# A helical minibinder on the strands and loops of a DUF7352 domain

The starting design was an 87-residue helical minibinder, set against the strands and adjoining loops of a DUF7352 domain-containing protein from Gammaproteobacteria. All structures and outcomes here are computed predictions that have not been tested experimentally.

Target sequence: MRTIHKFRLEVNAEPQTLELPENSRLLHLEYVIPKRALTLWFEVTADMTAPLFPHKYRIFSTGDGIPDQAEYMGCAVDQYLPKSYHVYEIKD

Starting binder sequence: GPLSFEEIARFARGNSFAPFLRMYKLRRSGRAAEARARVARDFPGLTESEIDEIVDIEGDPDPSSPYVVFAQIRSIVARSVRRQAAA

Backbone model:
Amino acid sequence: MRTIHKFRLEVNAEPQTLELPENSRLLHLEYVIPKRALTLWFEVTADMTAPLFPHKYRIFSTGDGIPDQAEYMGCAVDQYLPKSYHVYEIKD
Amino acid sequence: GPLSFEEIARFARGNSFAPFLRMYKLRRSGRAAEARARVARDFPGLTESEIDEIVDIEGDPDPSSPYVVFAQIRSIVARSVRRQAAA
């Protein structure tokens, strides 16, 4: 059985880690006001005994340098300050 | 490496599901500030953002079967466990 969990990334340039079970899938991301954070919805296993693996993400904007091996996850827009935030998974 | 169920459970187990169920009862009754304060008190290693994530978990958890809510909370708590291990 699978379910949907909600996670949060702070809007900044630093690497941030989410702890996810194996075979998780990002479904959607949204910029949330007033919190000024990105909300991410992942489809995950409902098995609460599954081990959790670290996944490192970074948020990039137009013009930022992005590592070649980074995997694109999606984009969210701040409609008040027309600015987009692009989320990549950083693979080490 | 991955965090095992036992590693995460040790962090949370001293506080079981009872604090989370009480937190959600407070939230459901419109007492969100008290709900947040309870999470902060019971889990002092969490960041403000992580506390917000726990308080904002959607749904109406069944007190007799908190399994789904615990599964989501453990993913959030695991960040604190990993930070302590890296220190």

Binder helix 4 presented acidic side chains to the target's K6, R8 and K35. Helix 5 ran past target H5, F7 and E19, while its Y67, F70, A71 and R74 gathered around M48 in a target loop. The binder's N-terminal loop and helix 1 rested on the target stretch from M48 to F53. Each step was compared with the parent sequence, meaning the best design up to that point.

## The target's M48 loop and neighbouring strands

Step 1 combined I8->V in helix 1 with Y67->W in helix 5. The isoleucine had packed against target L52, and the tyrosine against M48. Predicted binding was essentially unchanged, so the parent sequence stayed. V8 only grazed L52, W67 still lay against M48, and the salt bridge from binder D52 to target R8 disappeared. Either aromatic ring seemed an adequate partner for the flexible, nonpolar methionine.

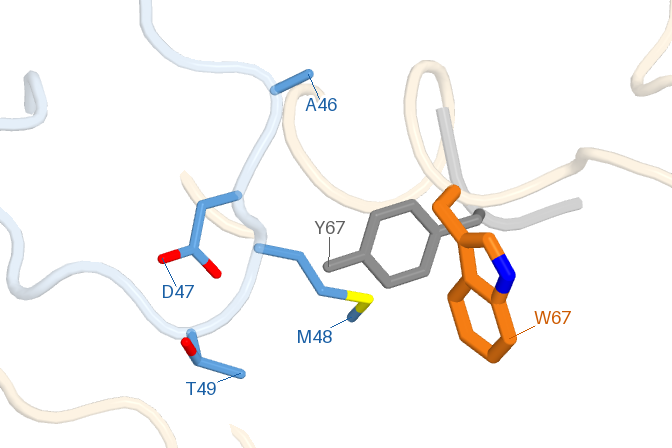
Y67->W beside target D47, M48 and T49, with the old side chain gray, the new one orange and target residues blue. The close-ups each come from a single predicted structure, whose polar contacts are dashed; the text counts only contacts that most of the models share.

In step 2, E53->P replaced a helix 4 glutamate that lay against target R8 and hydrogen-bonded to its backbone, while R79->Y replaced a helix 5 arginine that touched L18. The pair was predicted to bind worse and was dropped. The variant could not be placed reliably on the target. Proline cannot reproduce the glutamate's hydrogen bond and tends to disrupt helices, although the tyrosine may also have contributed.

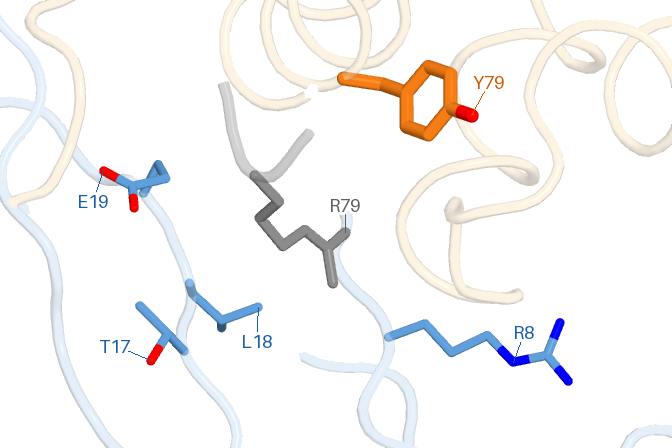
R79->Y overlaid on the parent's pose, near target R8, T17, L18 and E19.

Step 3 introduced F5->W and R74->H. Binder F5 had rested on target M48 and T49, and R74 had packed against M48 and L52 while hydrogen-bonding to the backbone of M48 and A50. These mutations were predicted to be tolerated, without displacing the parent sequence. W5 kept the phenylalanine's contacts, but the shorter H74 lost the hydrogen bonds and only brushed M48 and L52. The arginine's hold on this loop was apparently dispensable, at least alongside W5.

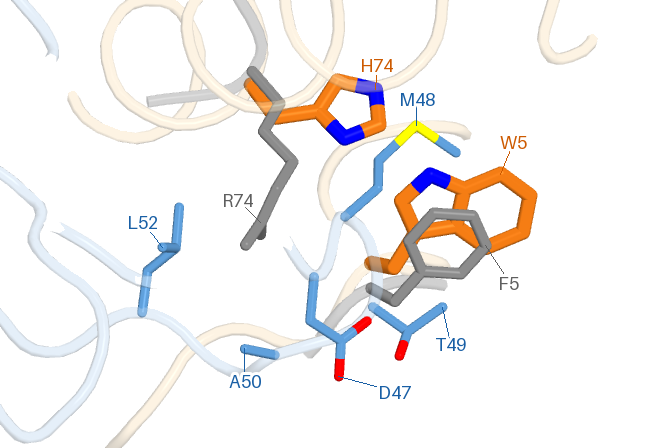
R74->H and F5->W around the target segment from D47 to L52.

Step 4 altered helix 5 with Q72->Y and R82->M. The glutamine had packed on target H5 and hydrogen-bonded to the K6 backbone; the arginine had lain against E19 and P54, forming a salt bridge with E19. The combination was expected to reduce affinity and was set aside. No dependable pose emerged. Methionine cannot form a salt bridge, and tyrosine may be too bulky to take over glutamine's hydrogen bond, so either could have been responsible.

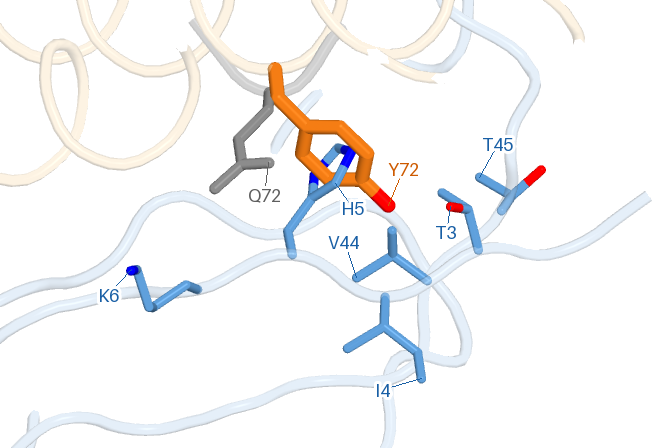
Q72->Y overlaid on the parent's pose, near target H5, K6, V44 and T45.

Step 5 paired R82->M with R74->E, changing both the arginine at target E19 and the one bonded to the M48 and A50 backbone. Predicted binding was reduced, and neither mutation was kept. The binder's placement was again uncertain. Glutamate cannot donate hydrogen bonds to backbone carbonyls and might be repelled by target D47, but R82->M, shared with the previous step, was an equally plausible cause.

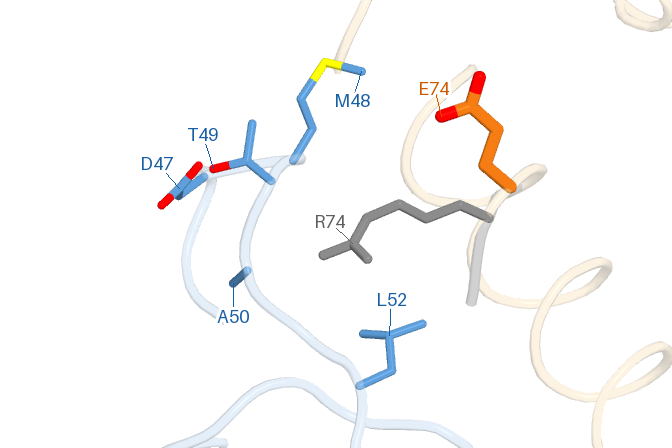
R74->E overlaid on the parent's pose, beside target D47, M48, A50 and L52.

For step 6, F5->Y changed the ring touching target M48 and T49, and A78->P changed a helix 5 alanine that sat against E19. This variant was predicted to bind worse, leaving the parent sequence in place. It had no well-defined pose. Since tryptophan had been accommodated at position 5, suspicion fell more on the proline, which could kink the helix between several contact residues.

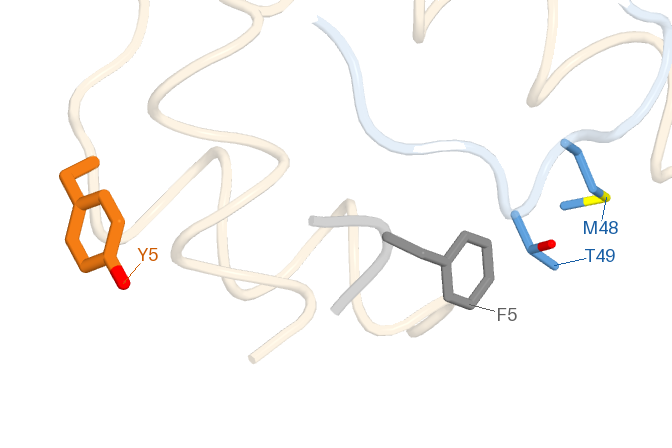
F5->Y overlaid on the parent's pose, next to target M48 and T49.

## The target's charged patch and the periphery

Step 7 brought D56->S and E58->Q to helix 4. Binder D56 had made a salt bridge with target K35 and a hydrogen bond through its backbone to K6, while E58 had been salt-bridged to K6. The mutations were predicted to be damaging and were discarded. No trustworthy arrangement of the complex was found. Removing both negative charges probably weakened the attraction to this lysine-rich patch, though their separate roles were unresolved.

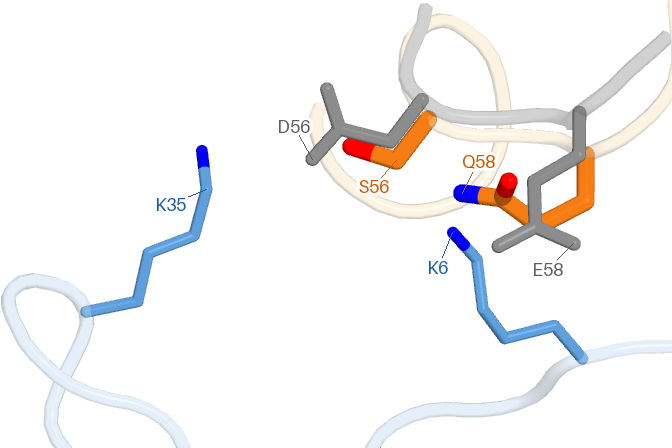
D56->S and E58->Q overlaid on the parent's pose, with target K6 and K35.

In step 8, L3->R altered an N-terminal residue whose backbone hydrogen-bonded to that of target L52, and S49->Y replaced a helix 4 serine hydrogen-bonded to E10. The variant was expected to have reduced affinity and went no further. Its position on the target was unclear. A backbone hydrogen bond need not depend on the side chain, so crowding by the large tyrosine was a reasonable, unproven explanation.

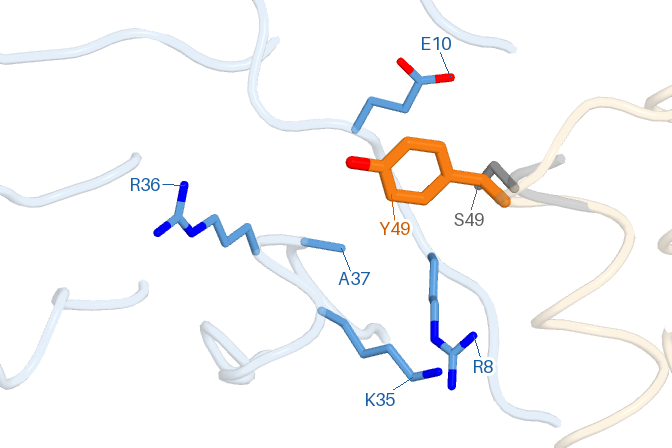
S49->Y among target R8, E10, K35 and R36.

Step 9 made the lone mutation D42->N in helix 3, where the aspartate had no persistent contact with the target. It was predicted to bind better, and this variant became the parent sequence. N42 did not engage the target either, so direct contacts did not explain the gain. Losing the charge may have affected the binder's own fold.

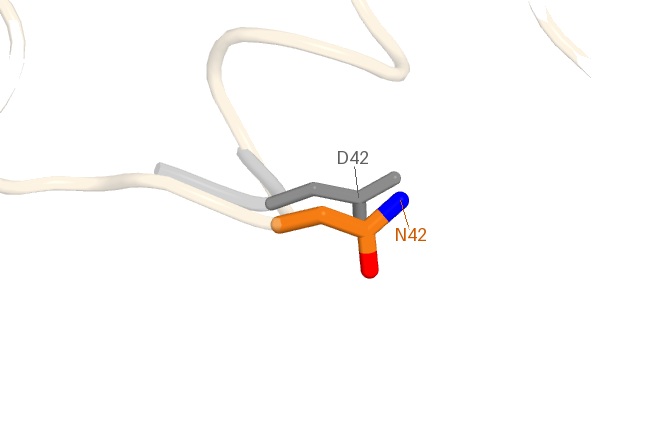
D42->N, with no target residue close enough to be drawn.

Step 10 tried S49->K with R82->Y. The serine had touched and hydrogen-bonded to target E10, and the arginine had made its salt bridge to E19 while packing on P54. Predicted binding was greatly reduced, and the parent sequence was retained. The complex had no convincing pose. Lysine might look attractive opposite E10, but target R8 and K35 were also nearby, and the tyrosine gave up the charge pairing at E19.

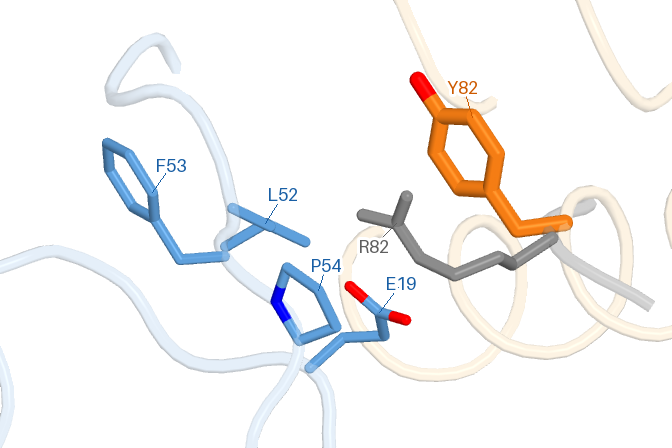
R82->Y overlaid on the parent's pose, near target E19, L52, F53 and P54.

## The binder's N-terminus and the loop before helix 5

Step 11 combined F5->A, at the phenylalanine resting on target M48 and T49, with P63->V, at a loop proline that made no lasting target contact. The pair was expected to enhance affinity greatly, and both mutations entered the parent sequence.

The binder shifted on the target. A5 made no stable contact, V63 barely reached target K6, and binder P2, L3 and I8 let go of target F53 and L52. In exchange, binder D60 and D62 formed salt bridges with K6, and F70 packed against M48. Trimming the ring may have released the N-terminus, or replacing the proline may have let the acidic loop approach K6. Neither mutation was tested alone.

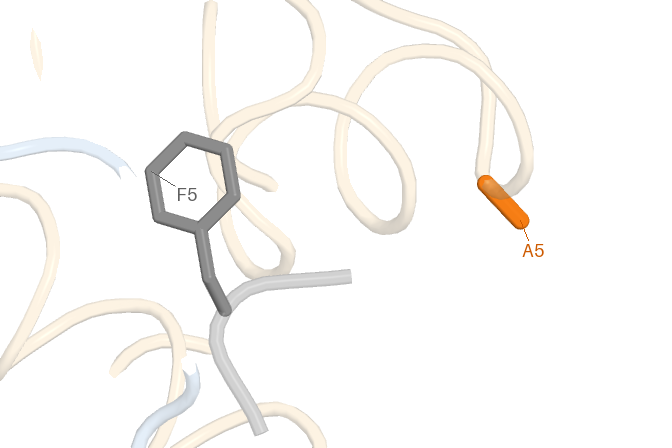
F5->A with the old binder overlaid on the new pose and no target residue near enough to draw.

## Helices 4 and 5 along the target's strands

Step 12 tested R82->Y by itself, replacing the arginine that packed against target E19 and P54 and paired with the E19 charge. It was predicted to bind worse and was not adopted. Y82 scarcely touched E19, and a new hydrogen bond from binder R79 to the target T17 backbone did not compensate. This isolated change suggested that the site needed arginine's reach and positive charge, consistent with the earlier methionine and tyrosine variants.

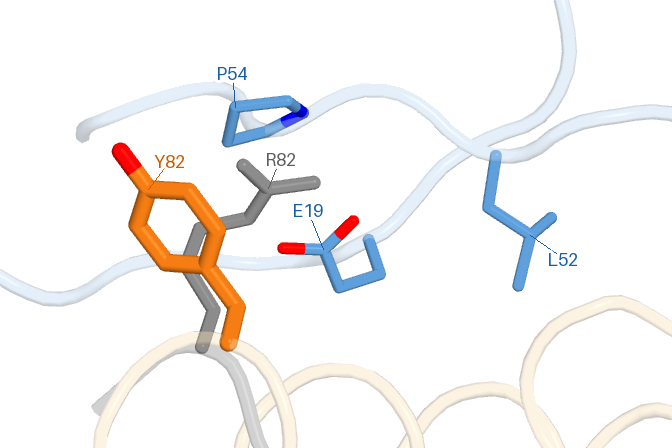
R82->Y beside target E19, L52 and P54.

Step 13 was S49->A, which removed the hydroxyl bonded to target E10. Predicted binding was about the same, so serine stayed. A49 packed against E10, while binder E53 and R79 gained hydrogen bonds to the backbone of target R8 and T17, respectively. The serine's hydrogen bond thus appeared optional, and small size may have mattered more.

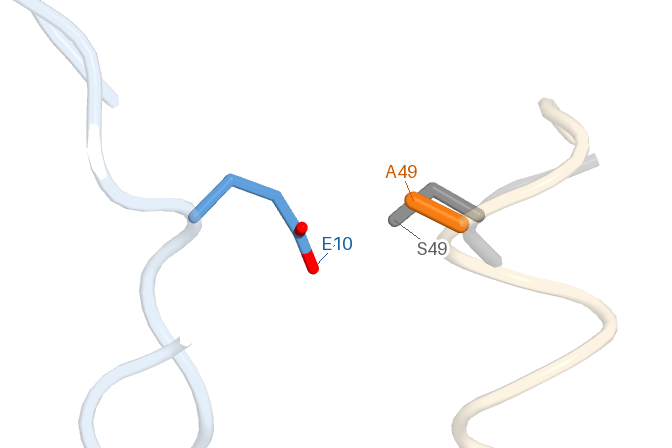
S49->A next to target E10.

In step 14, K25->R in helix 2 accompanied E58->L in helix 4. Neither original residue held a steady target contact in this parent sequence, E58 having lost its earlier link to K6. The mutations were predicted to be advantageous and were carried forward.

Neither new side chain settled against the target. Elsewhere, binder E53, R79 and R82 gained hydrogen bonds to the backbone of target R8, T17 and L52, respectively. Binder D62 lost its salt bridge to K6, Q72 stopped packing on K6, and S75 lost its bond to the E19 backbone. The benefit was presumably indirect. The E53 and R79 bonds were unlikely to explain it alone, since both had also appeared in step 13.

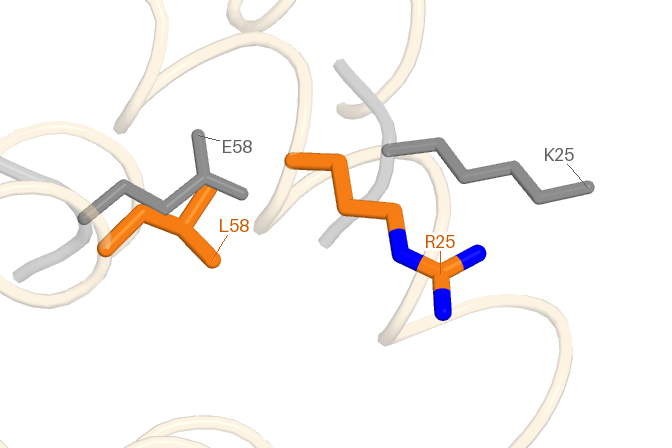
K25->R and E58->L, with no target residue within drawing range.

Step 15 joined E53->Y with R82->N. The glutamate had packed on target R8 and bonded to its backbone, and the arginine had engaged E19, P54 and the L52 backbone. This variant was predicted to bind far worse and was abandoned. Y53 packed on F7 and R8 and hydrogen-bonded to the K6 and F7 backbone, whereas N82 kept only a hydrogen bond to E19. The tyrosine's new contacts apparently could not offset the loss of charged side chains at both positions.

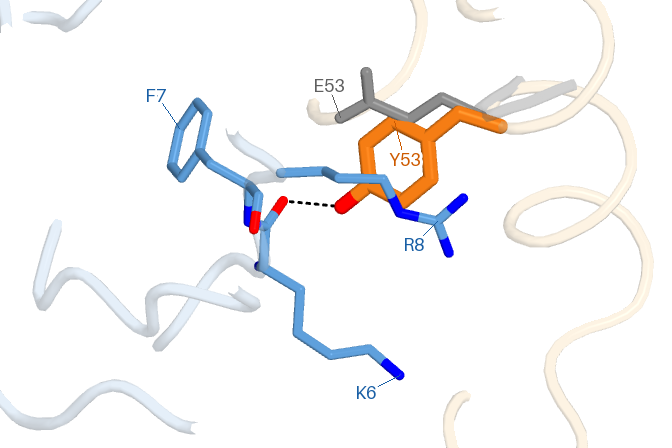
E53->Y alongside target K6, F7 and R8.

Step 16 revisited S49->A, at the serine bonded to target E10, together with A12->I, at a helix 1 alanine that lightly touched L52. A large reduction in affinity was expected, and the parent sequence stood. Neither new residue held a contact. Binder P2, L3 and A5 returned to target F53, L52 and T49, while E53 left R8 and Y67 left M48. Because S49->A had been tolerated in an earlier parent sequence, the bulkier I12 was the likelier cause, perhaps by repositioning helix 1.

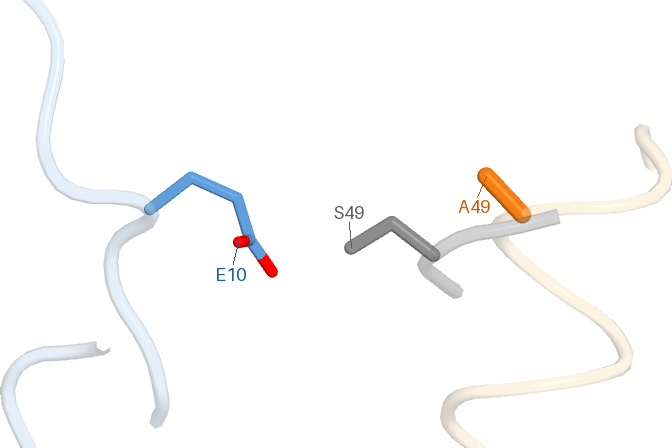
S49->A shown with target E10.

Step 17 placed V68->I and Q72->E in helix 5. The valine had skimmed target T3, I4 and H5, and the glutamine had packed on H5 and bonded to the K6 backbone. Predicted binding was reduced, so both mutations were left out. The new residues preserved those contacts and binder R74 added packing on target T49, so the contacts offered no explanation. Partly burying a charge at position 72 may have carried a cost.

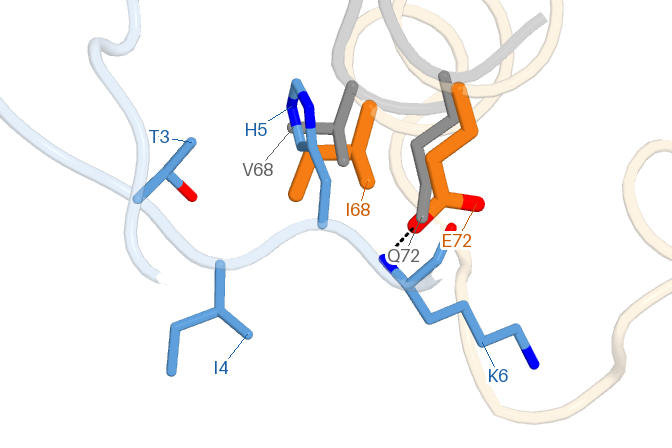
Q72->E and V68->I facing target T3, I4, H5 and K6.

## The interface as a whole

The best design came from step 14 and carried F5->A, K25->R, D42->N, E58->L and P63->V. It was predicted to bind far better than the starting design, with a confidently modelled interface, although none of the mutated side chains made substantial contact with the target.

Final binder sequence: GPLSAEEIARFARGNSFAPFLRMYRLRRSGRAAEARARVARNFPGLTESEIDEIVDILGDPDVSSPYVVFAQIRSIVARSVRRQAAA

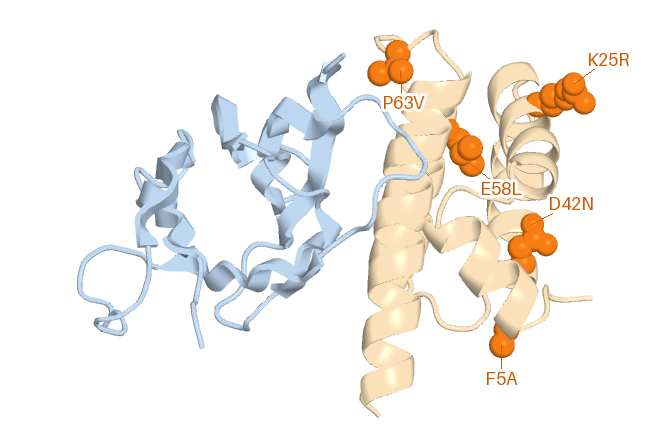
The final complex, with the target pale blue, the binder pale orange and side chains that differ from the start as orange spheres.

The predictions favor an interface carried by binder helices 4 and 5 and the loop between them. Acidic E53, D56 and D60 suited the target's basic patch of K6, R8 and K35, and a small serine or alanine at position 49 fitted beside E10. Target M48 was matched by nonpolar packing from Y67, F70 and A71, with tryptophan also accommodated at 67. Neutral Q72 met target H5 and the K6 backbone, while R74 and R79 reached the backbone at M48, A50 and T17, although R74 seemed replaceable by histidine. The clearest side-chain preference was for arginine at 82, opposite target E19 and P54.

Beyond keeping that arginine, the predictions argue against prolines within the contact helices, large residues at 49, neutralizing the acids that face the basic patch, and tyrosine or glutamate at 72, though these warnings all rest on paired mutations. They also give little reason to pursue N-terminal contacts, since the designs predicted to bind best did without them.